Nanobody design against a dual specificity protein phosphatase family protein

The target, a dual specificity protein phosphatase family protein from Actinomycetota, possibly a single domain of it: MRLWTVRVGAGAVSVVSRPLGDELLVSELTEIREAGVDVLVSLLERTELPLAGLVDEELAAPFVGLAFHHLPTADQTPPDCAEPTLTLVSELAGRVLAGAHVAAHCHAGHGRSPALAAAVLVMTGLSAQEAMEALSHARGRTGPHRRAQREWVRWIAEAHQQRSSPS

The starting nanobody binder, numbered sequentially like the target and not by an antibody scheme: EVQLQASGGGLVQPGGSLRLSCAASGITSSIIIMSWYRQAPGKQREVVATITRRGLTGYQDSVEGRFTISRDMAKNTVYLQMNSLKPEDTAVYFCNAFARGSIPKSYWGQGTQVTVSS

Folding the sequences together gives this model.
Amino acid sequence: MRLWTVRVGAGAVSVVSRPLGDELLVSELTEIREAGVDVLVSLLERTELPLAGLVDEELAAPFVGLAFHHLPTADQTPPDCAEPTLTLVSELAGRVLAGAHVAAHCHAGHGRSPALAAAVLVMTGLSAQEAMEALSHARGRTGPHRRAQREWVRWIAEAHQQRSSPS
Amino acid sequence: EVQLQASGGGLVQPGGSLRLSCAASGITSSIIIMSWYRQAPGKQREVVATITRRGLTGYQDSVEGRFTISRDMAKNTVYLQMNSLKPEDTAVYFCNAFARGSIPKSYWGQGTQVTVSS
Repeated sequence: MRLWTVRVGAGAVSVVSRPLGDELLVSELTEIREAGVDVLVSLLERTELPLAGLVDEELAAPFVGLAFHHLPTADQTPPDCAEPTLTLVSELAGRVLAGAHVAAHCHAGHGRSPALAAAVLVMTGLSAQEAMEALSHARGRTGPHRRAQREWVRWIAEAHQQRSSPS
Repeated sequence: EVQLQASGGGLVQPGGSLRLSCAASGITSSIIIMSWYRQAPGKQREVVATITRRGLTGYQDSVEGRFTISRDMAKNTVYLQMNSLKPEDTAVYFCNAFARGSIPKSYWGQGTQVTVSS
């Protein structure tokens, strides 16, 4: 298990390597929890789950004390721009602000999960550039690796700015 | 440099209310997150409530629904309204500011004692 962490305020946001599945699933999720992760987000599409051995991940995670969210995202693409996705990213940021450790995984950890992790950091107050640079520094590699994924992080930053209406 | 001045603590009966204030001064434009932490005797310091520049908030589960963090941007001041206080809320409360920059940094205020006893 590999965990690449950016601490912000009281909490943290990470990219985590994809858990090994099938008979190793519960032990892998337990390792993630014992590393201090409170919330796990999977960006795998549902069609990826059987091959990864992760069909039971969503049901298993609460038994080891992990809150779990599934945001299916096609490989090489960003998450969508719909309101439920913005709401999820905002809720994850709220957990981080309360001291939680949120971690995301996809298949290889180069695109989808760095994009989600960066978006959560943006909601805590980093710029899109600051969020992506912090994650790249923690991971030792540039990411998210697709331009559309990096543009989605910037869109999250703009959308968050507009939703923070003045009174 | 950022300086934080916390105030508003005191002694209160269970079920009572208190309002903590934290005024920020110095180079405050880099602050992106302000938080209240607390430390009870013999325990580690823990975050209680946090607010971002854009108004997003986060609360520890044990205080959600009872405590409200807010800010006055004109005064560079963050407040913690504490309602329905319980003896387990007894602690020293600390204000924290998290600043962005080339090296992210936290600044701490002095603690203010909150005591909830019957």

All structures and outcomes here are computer predictions, and none has been measured.

1. Is F to Y at position 98, in the binder's CDR3, predicted to hurt or help binding? It hurts. F98 rests against the target's V8 and G9, whereas Y98 appears in a different pose, lying against the target's L24 and S27 and hydrogen bonding to E28 and E31. The added hydroxyl may suit the original nonpolar spot poorly. The starting design remains the incumbent, the best so far.

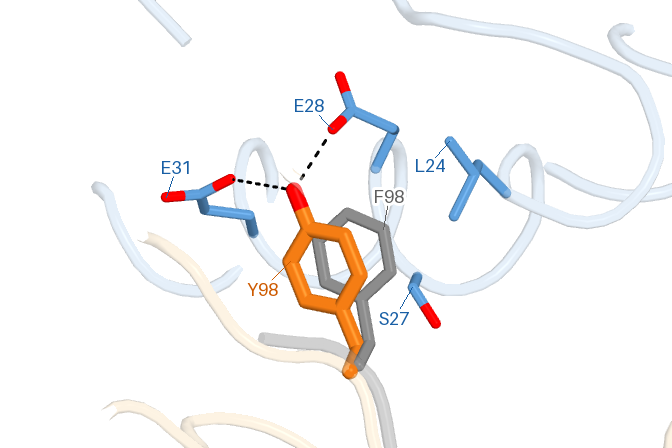
F to Y at position 98 with target residues L24, S27, E28 and E31, the old binder laid onto the new pose, showing the old side chain in gray, the new in orange and the target's residues in blue. Only one of the repeated predictions is pictured each time, with dashes for its possible hydrogen bonds; a bond that most other predictions lack is treated as absent in the text.

2. Could R to H at position 54, in CDR2, boost affinity? Yes, the prediction improves. R54 lies along the target's helical H160, Q161 and S164. H54 keeps only H160, while the binder's R53 gains a hydrogen bond to the backbone of target G125. A compact, mostly neutral side chain may suit this helix better than a long, charged one. This design becomes the incumbent.

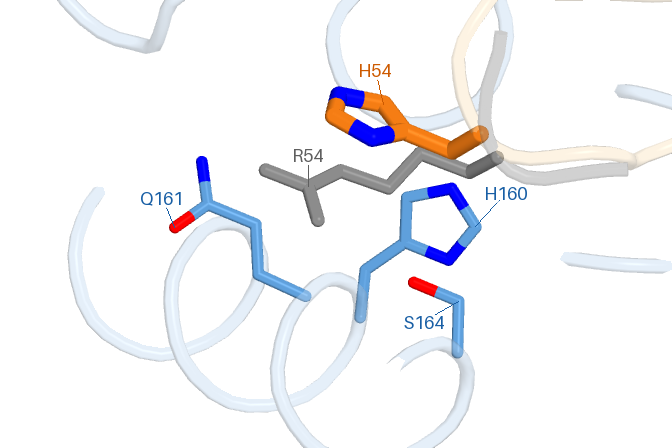
R to H at position 54, with target residues H160, Q161 and S164.

3. What is the call on I to F at position 33, in CDR1: keep, cut or indifferent? Keep, since predicted binding improves greatly. I33 meets the target's L97 and T124, and F33 holds these while also reaching V8 and G9. The flat ring probably fills a largely nonpolar space between the target's helices and its strand. The hydrogen bond to target G125 also passes from the binder's R53 to its R100. The incumbent now carries F33 and H54.

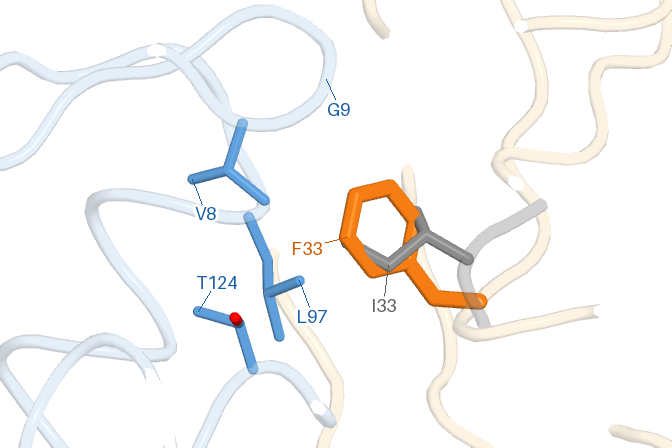
I to F at position 33, with target residues V8, G9, L97 and T124.

4. Would the binder be expected to bind better or worse after G to V at position 58, in CDR2? Far worse. G58 just grazes the target's helical G94, L97 and A98, and with valine the model cannot place the binder reliably. There are no new contacts to interpret, but a branched side chain may well find no room so near the helix.

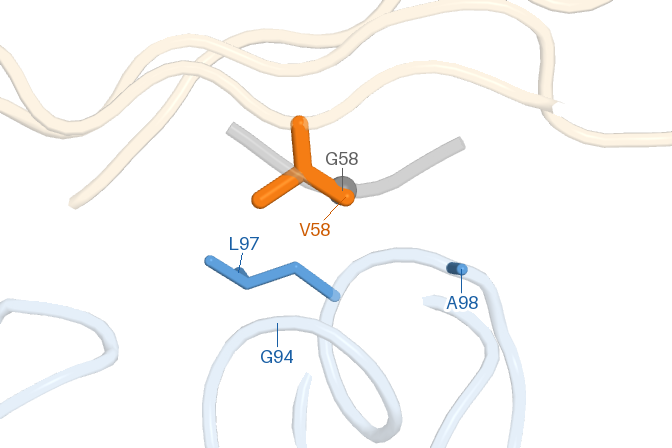
G to V at position 58, with target residues G94, L97 and A98.

5. Does predicted binding survive I to T at position 32, in CDR1, intact? No, it weakens sharply. I32 covers the target's loop residues G125 and L126, but T32 reaches only G125, and the hydrogen bond to that glycine reverts from the binder's R100 to R53. Threonine is shorter and more polar, so the lost hydrophobic contact with L126 is a plausible cause.

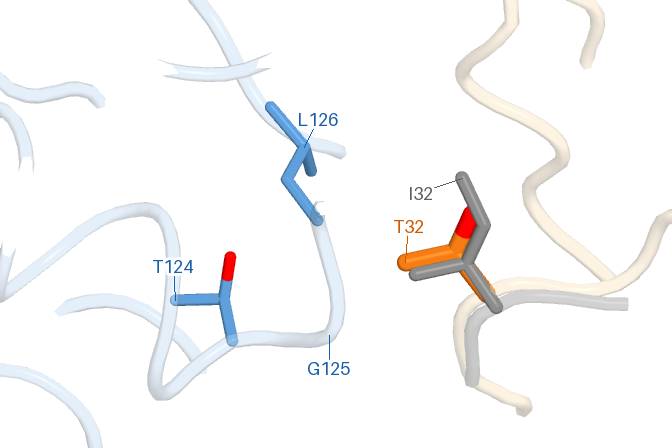
I to T at position 32, with target residues T124, G125 and L126.

6. Does L to G at position 56, in CDR2, hurt or help in the model? It hurts badly. L56 nestles among the target's A93, L97 and M123, while G56 only brushes L97. The binder's F33 also loses target T124, and R53 takes over from R100 in bonding to the target's G125 and E130. Removing the leucine probably leaves a hydrophobic patch uncovered and lets the interface shift.

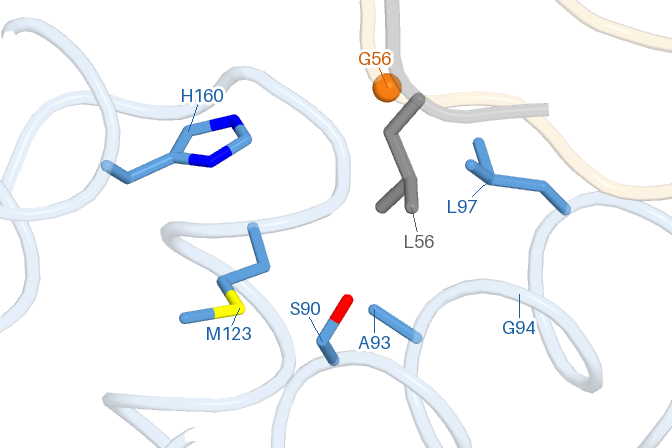
L to G at position 56, with target residues including A93, L97 and M123.

7. Might F to V at the binder's position 33 raise affinity? No, predicted binding falls steeply. Where F33 sits firmly against the target's V8, G9, L97 and T124, V33 only skims V8, L97 and T124. The binder's H54 and L56 also lose the target's Q161 and A93, respectively. Valine is hydrophobic, but it seems too short to span this space.

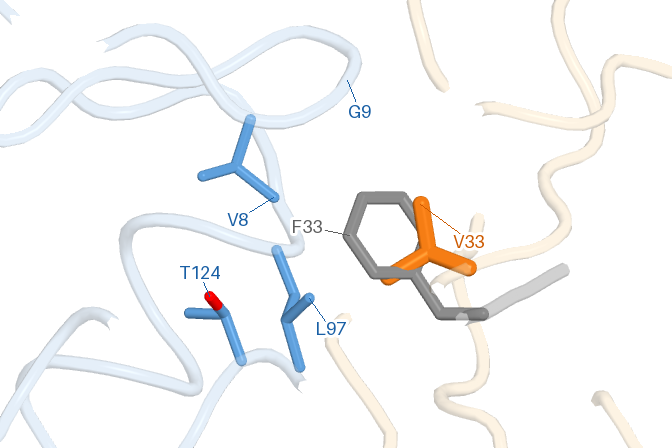
F to V at position 33, with target residues V8, G9, L97 and T124.

8. Is F to W at the binder's position 33 one to keep, cut or shrug at? Cut, as modelled binding is much worse. W33 retains the target's V8, L97 and T124 but trades G9 for L126. Meanwhile the binder's I32 loses that same L126, and its F98 loses the target's V8 and G9. The larger ring appears to displace its neighbours from their contacts, so more bulk need not mean a better fit.

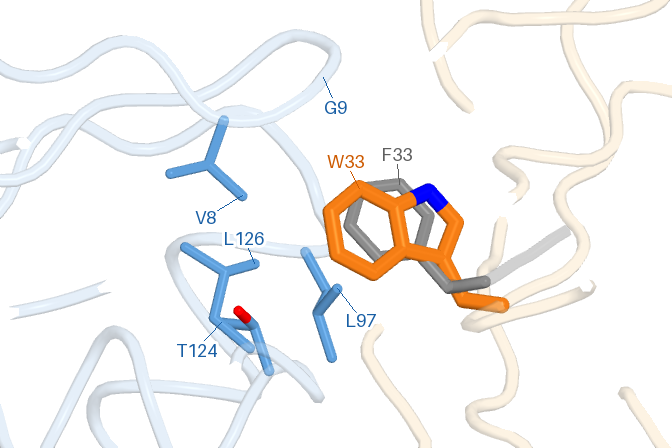
F to W at position 33, with target residues V8, G9, L97, T124 and L126.

9. Is binding predicted to be better or worse after T to H at position 52, in CDR2? Much worse. T52 tucks against the target's L97 and T124, and the histidine variant yields no trustworthy arrangement of the complex. One reasonable inference is that the ring is too large for a spot that threonine fits closely.

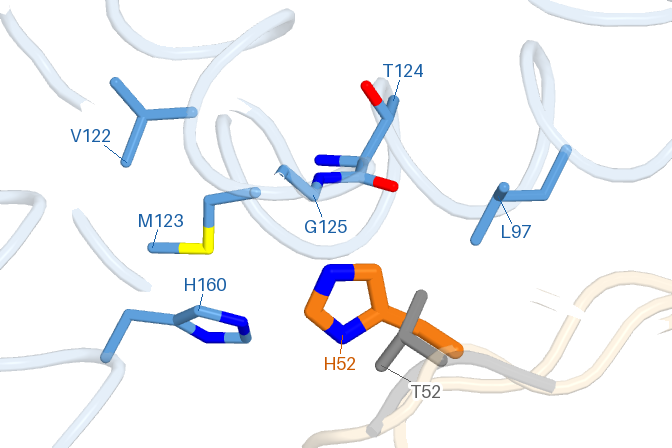
T to H at position 52, with target residues including L97, M123 and T124.

10. Does modelled binding come through I to Y at the binder's position 32 intact? Yes, it is about level. Like isoleucine, Y32 covers the target's G125 and L126, and it also reaches and hydrogen bonds to E130. The binder's Y37 gains a hydrogen bond to the backbone of target A10, while its R100 loses the one to G125. Gains and losses may cancel, and the incumbent keeps I32.

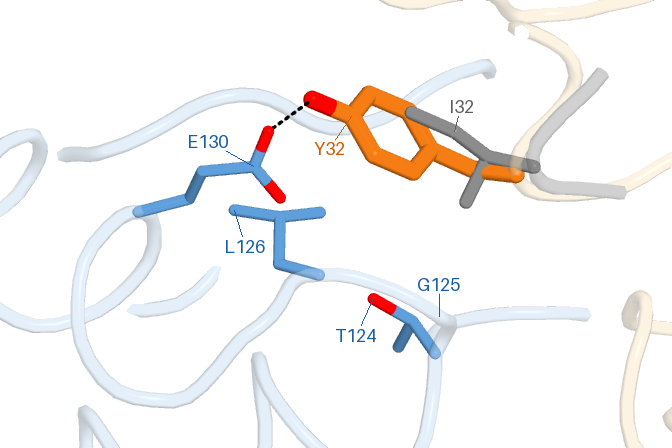
I to Y at position 32, with target residues T124, G125, L126 and E130.

11. Will T to L at position 57, in CDR2, hurt or help predicted binding? Neither, to any clear degree. Both side chains make only glancing contact with the target's G94 and L97. Extra hydrophobic surface probably earns little where it is not pressed against the target, and T57 stays.

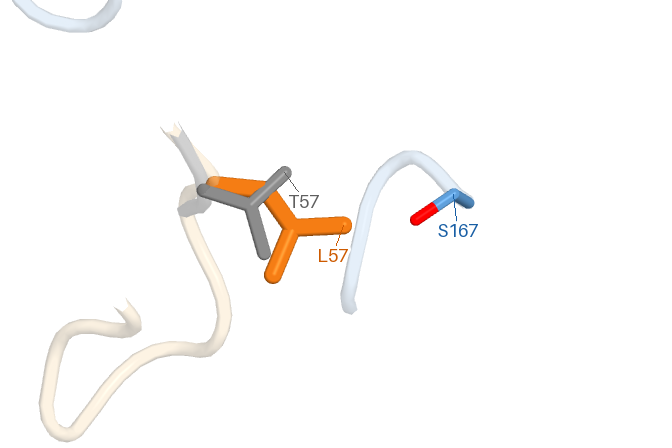
T to L at position 57, with target residue S167.

12. Could I to D at the binder's position 32 strengthen binding? No, the prediction is far poorer. I32's contact with the target's G125 and L126 gives way to a complex the model cannot settle on. Aspartate is short and negatively charged, so it would probably cover L126 poorly and might be repelled by the target's nearby E130.

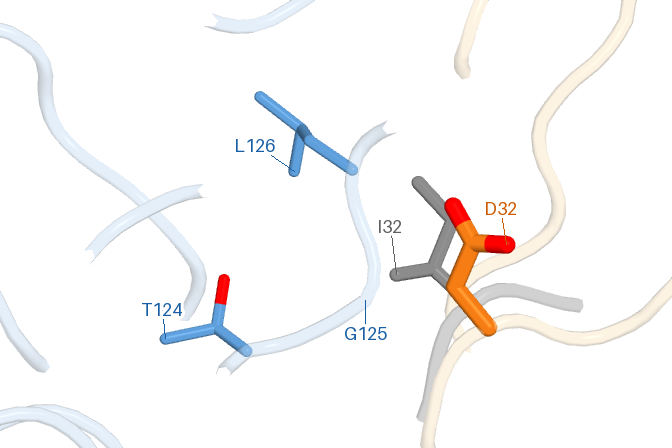
I to D at position 32, the variant laid onto the earlier design's pose, with target residues T124, G125 and L126.

13. Keep, cut or indifferent for G to T at the binder's position 58? Cut, because computed binding drops heavily. T58 presses on the target's G94, which glycine only grazed. The binder's framework residues Y37 and V47 lose target A10, and its F33 loses T124. New links from the binder's R53 to target E130 and from H54 to target G125 do not compensate. Together with the valine result, this suggests that a branched side chain here pushes the binder out of place.

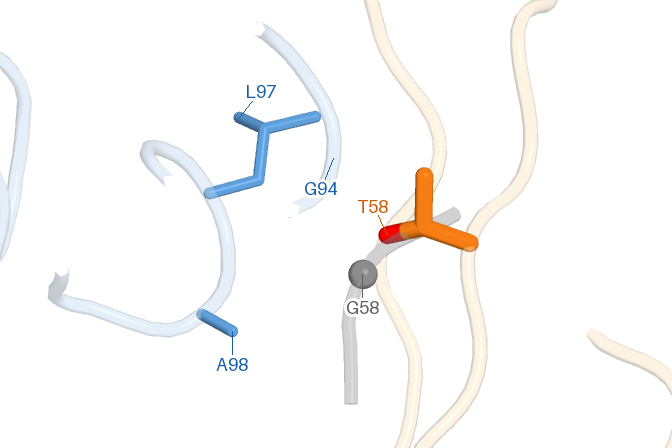
G to T at position 58, with target residues G94, L97 and A98.

14. Should we expect better or worse binding after I to K at the binder's position 32? Worse. K32 keeps the target's G125 and forms a salt bridge with E130, but it gives up L126, and the binder's R100 loses its hydrogen bond to G125. Tyrosine lost that bond too and held level, so L126 looks like the more telling contact. The favorable charge may explain why lysine costs less than threonine or aspartate.

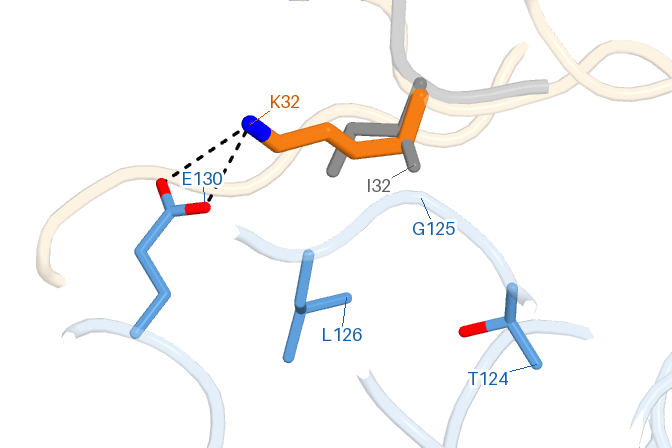
I to K at position 32, with target residues T124, G125, L126 and E130.

15. Is predicted binding intact after F to S at the binder's position 33? No, it weakens. The ring's contacts with the target's V8, G9, L97 and T124 vanish, and S33 makes no lasting contact of its own. The binder's R53 again replaces R100 at target G125. An unfilled space probably accounts for the decline, although the contacts do not explain why serine suffers less than valine.

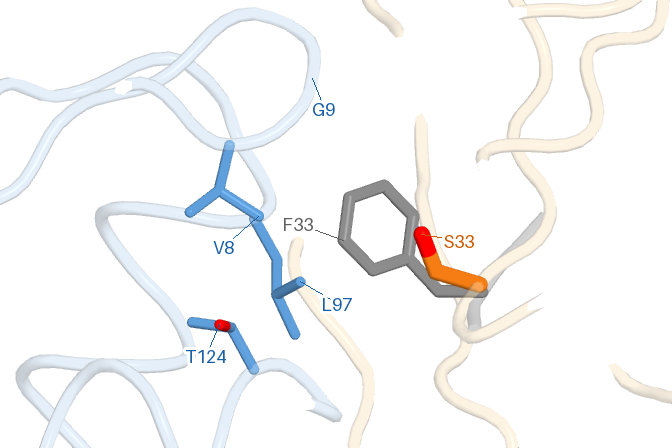
F to S at position 33, with target residues V8, G9, L97 and T124.

16. Does the model find that Y to M at position 59, in CDR2, hurts or helps? Neither, as binding comes out much the same. Tyrosine and methionine alike only skirt the target's A98, which suggests that this position lies at the margin of the interface. The incumbent retains Y59.

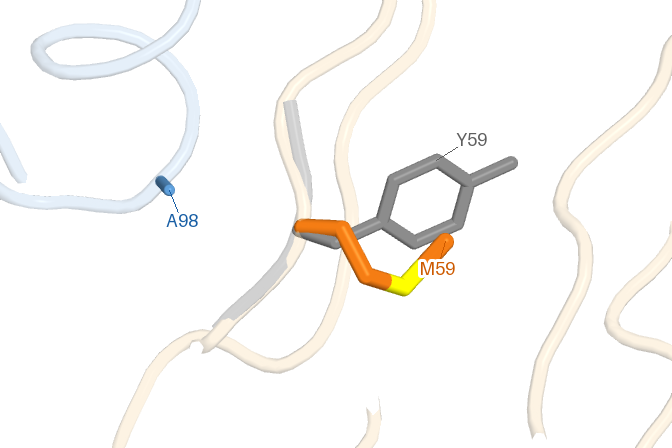
Y to M at position 59, with target residue A98.

17. Can H to L at the binder's position 54 boost affinity? Yes, predicted binding improves. In the incumbent, H54 lies against the target's H160 and Q161 and makes a backbone hydrogen bond to S164. L54 drops that bond but fits its side chain against H160, Q161 and S164. Arginine touched these residues too, so the advantage probably comes from covering the helix with a compact, uncharged side chain. The replacement is carried into a new incumbent.

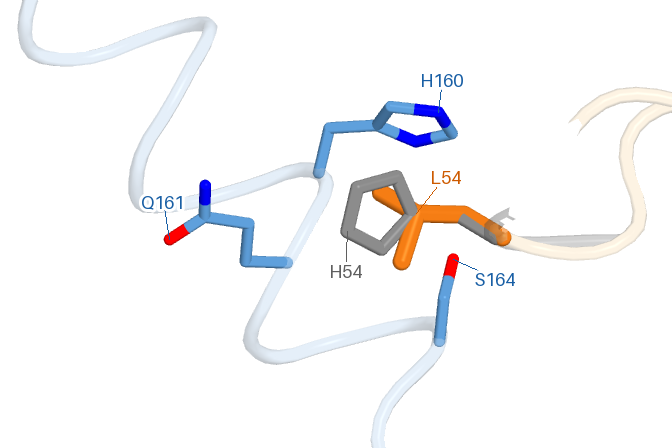
H to L at position 54, with target residues H160, Q161 and S164.

18. What is the verdict on T to S at the binder's position 52: keep, cut or indifferent? Cut, for predicted binding worsens. T52 sits snugly against the target's L97 and T124, whereas S52 only brushes these and M123. The binder's L54 also slips off target S164, and its R100 lies less closely against target E130. Threonine's methyl group probably supplies the close fit, with serine too small and histidine too large.

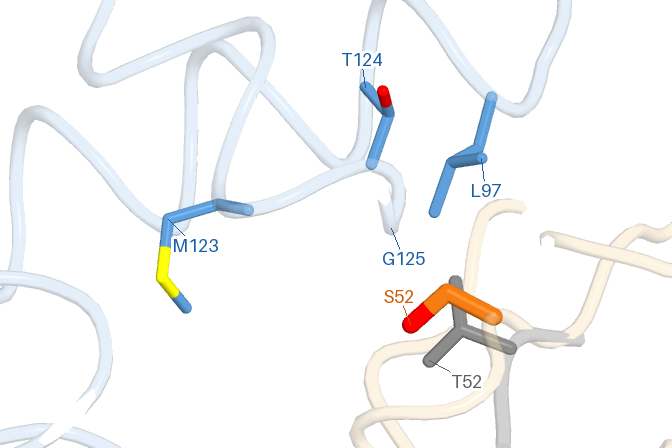
T to S at position 52, with target residues L97, M123, T124 and G125.

The best design overall is the incumbent from trial 17: EVQLQASGGGLVQPGGSLRLSCAASGITSSIIFMSWYRQAPGKQREVVATITRLGLTGYQDSVEGRFTISRDMAKNTVYLQMNSLKPEDTAVYFCNAFARGSIPKSYWGQGTQVTVSS

It differs from the start by I to F at position 33 and R to L at position 54, the latter by way of histidine. Its predicted binding is far better than the starting design's, and its interface is modelled with confidence.

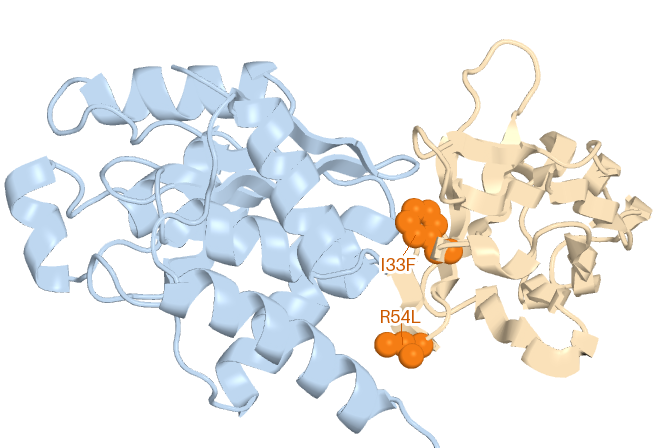
The whole final complex, with the target in pale blue, the binder in pale orange and the side chains that differ from the start as orange spheres.

For this target, the predictions favor closely fitted, mostly nonpolar side chains around its L97. On the binder, that means phenylalanine at 33 to bridge the target's V8 and G9 to L97 and T124, threonine at 52 against L97 and T124, and leucine at 56 among A93, L97 and M123. The binder's position 54 does best with leucine along the target's H160 helix. Its position 32 needs a side chain that covers target L126, as isoleucine and tyrosine do, and its position 98 prefers phenylalanine to tyrosine beside the target's V8 and G9.

Other modelled contacts are never tested by replacement. The binder's T50 hydrogen bonds to the backbone of target L97, and its Y37 and V47 cover target A10. Its R100 bonds to the backbone of target G125 and forms a salt bridge with E130.

The predictions argue against replacing the binder's G58 with a branched residue, shrinking or enlarging its residues 33 and 52, stripping the side chain from 56, or putting a short polar or charged residue at 32. The binder's positions 57 and 59 tolerate the replacements tried but gain nothing from them. Throughout, a new hydrogen bond or salt bridge is not predicted to repay the loss of a well-fitted hydrophobic contact.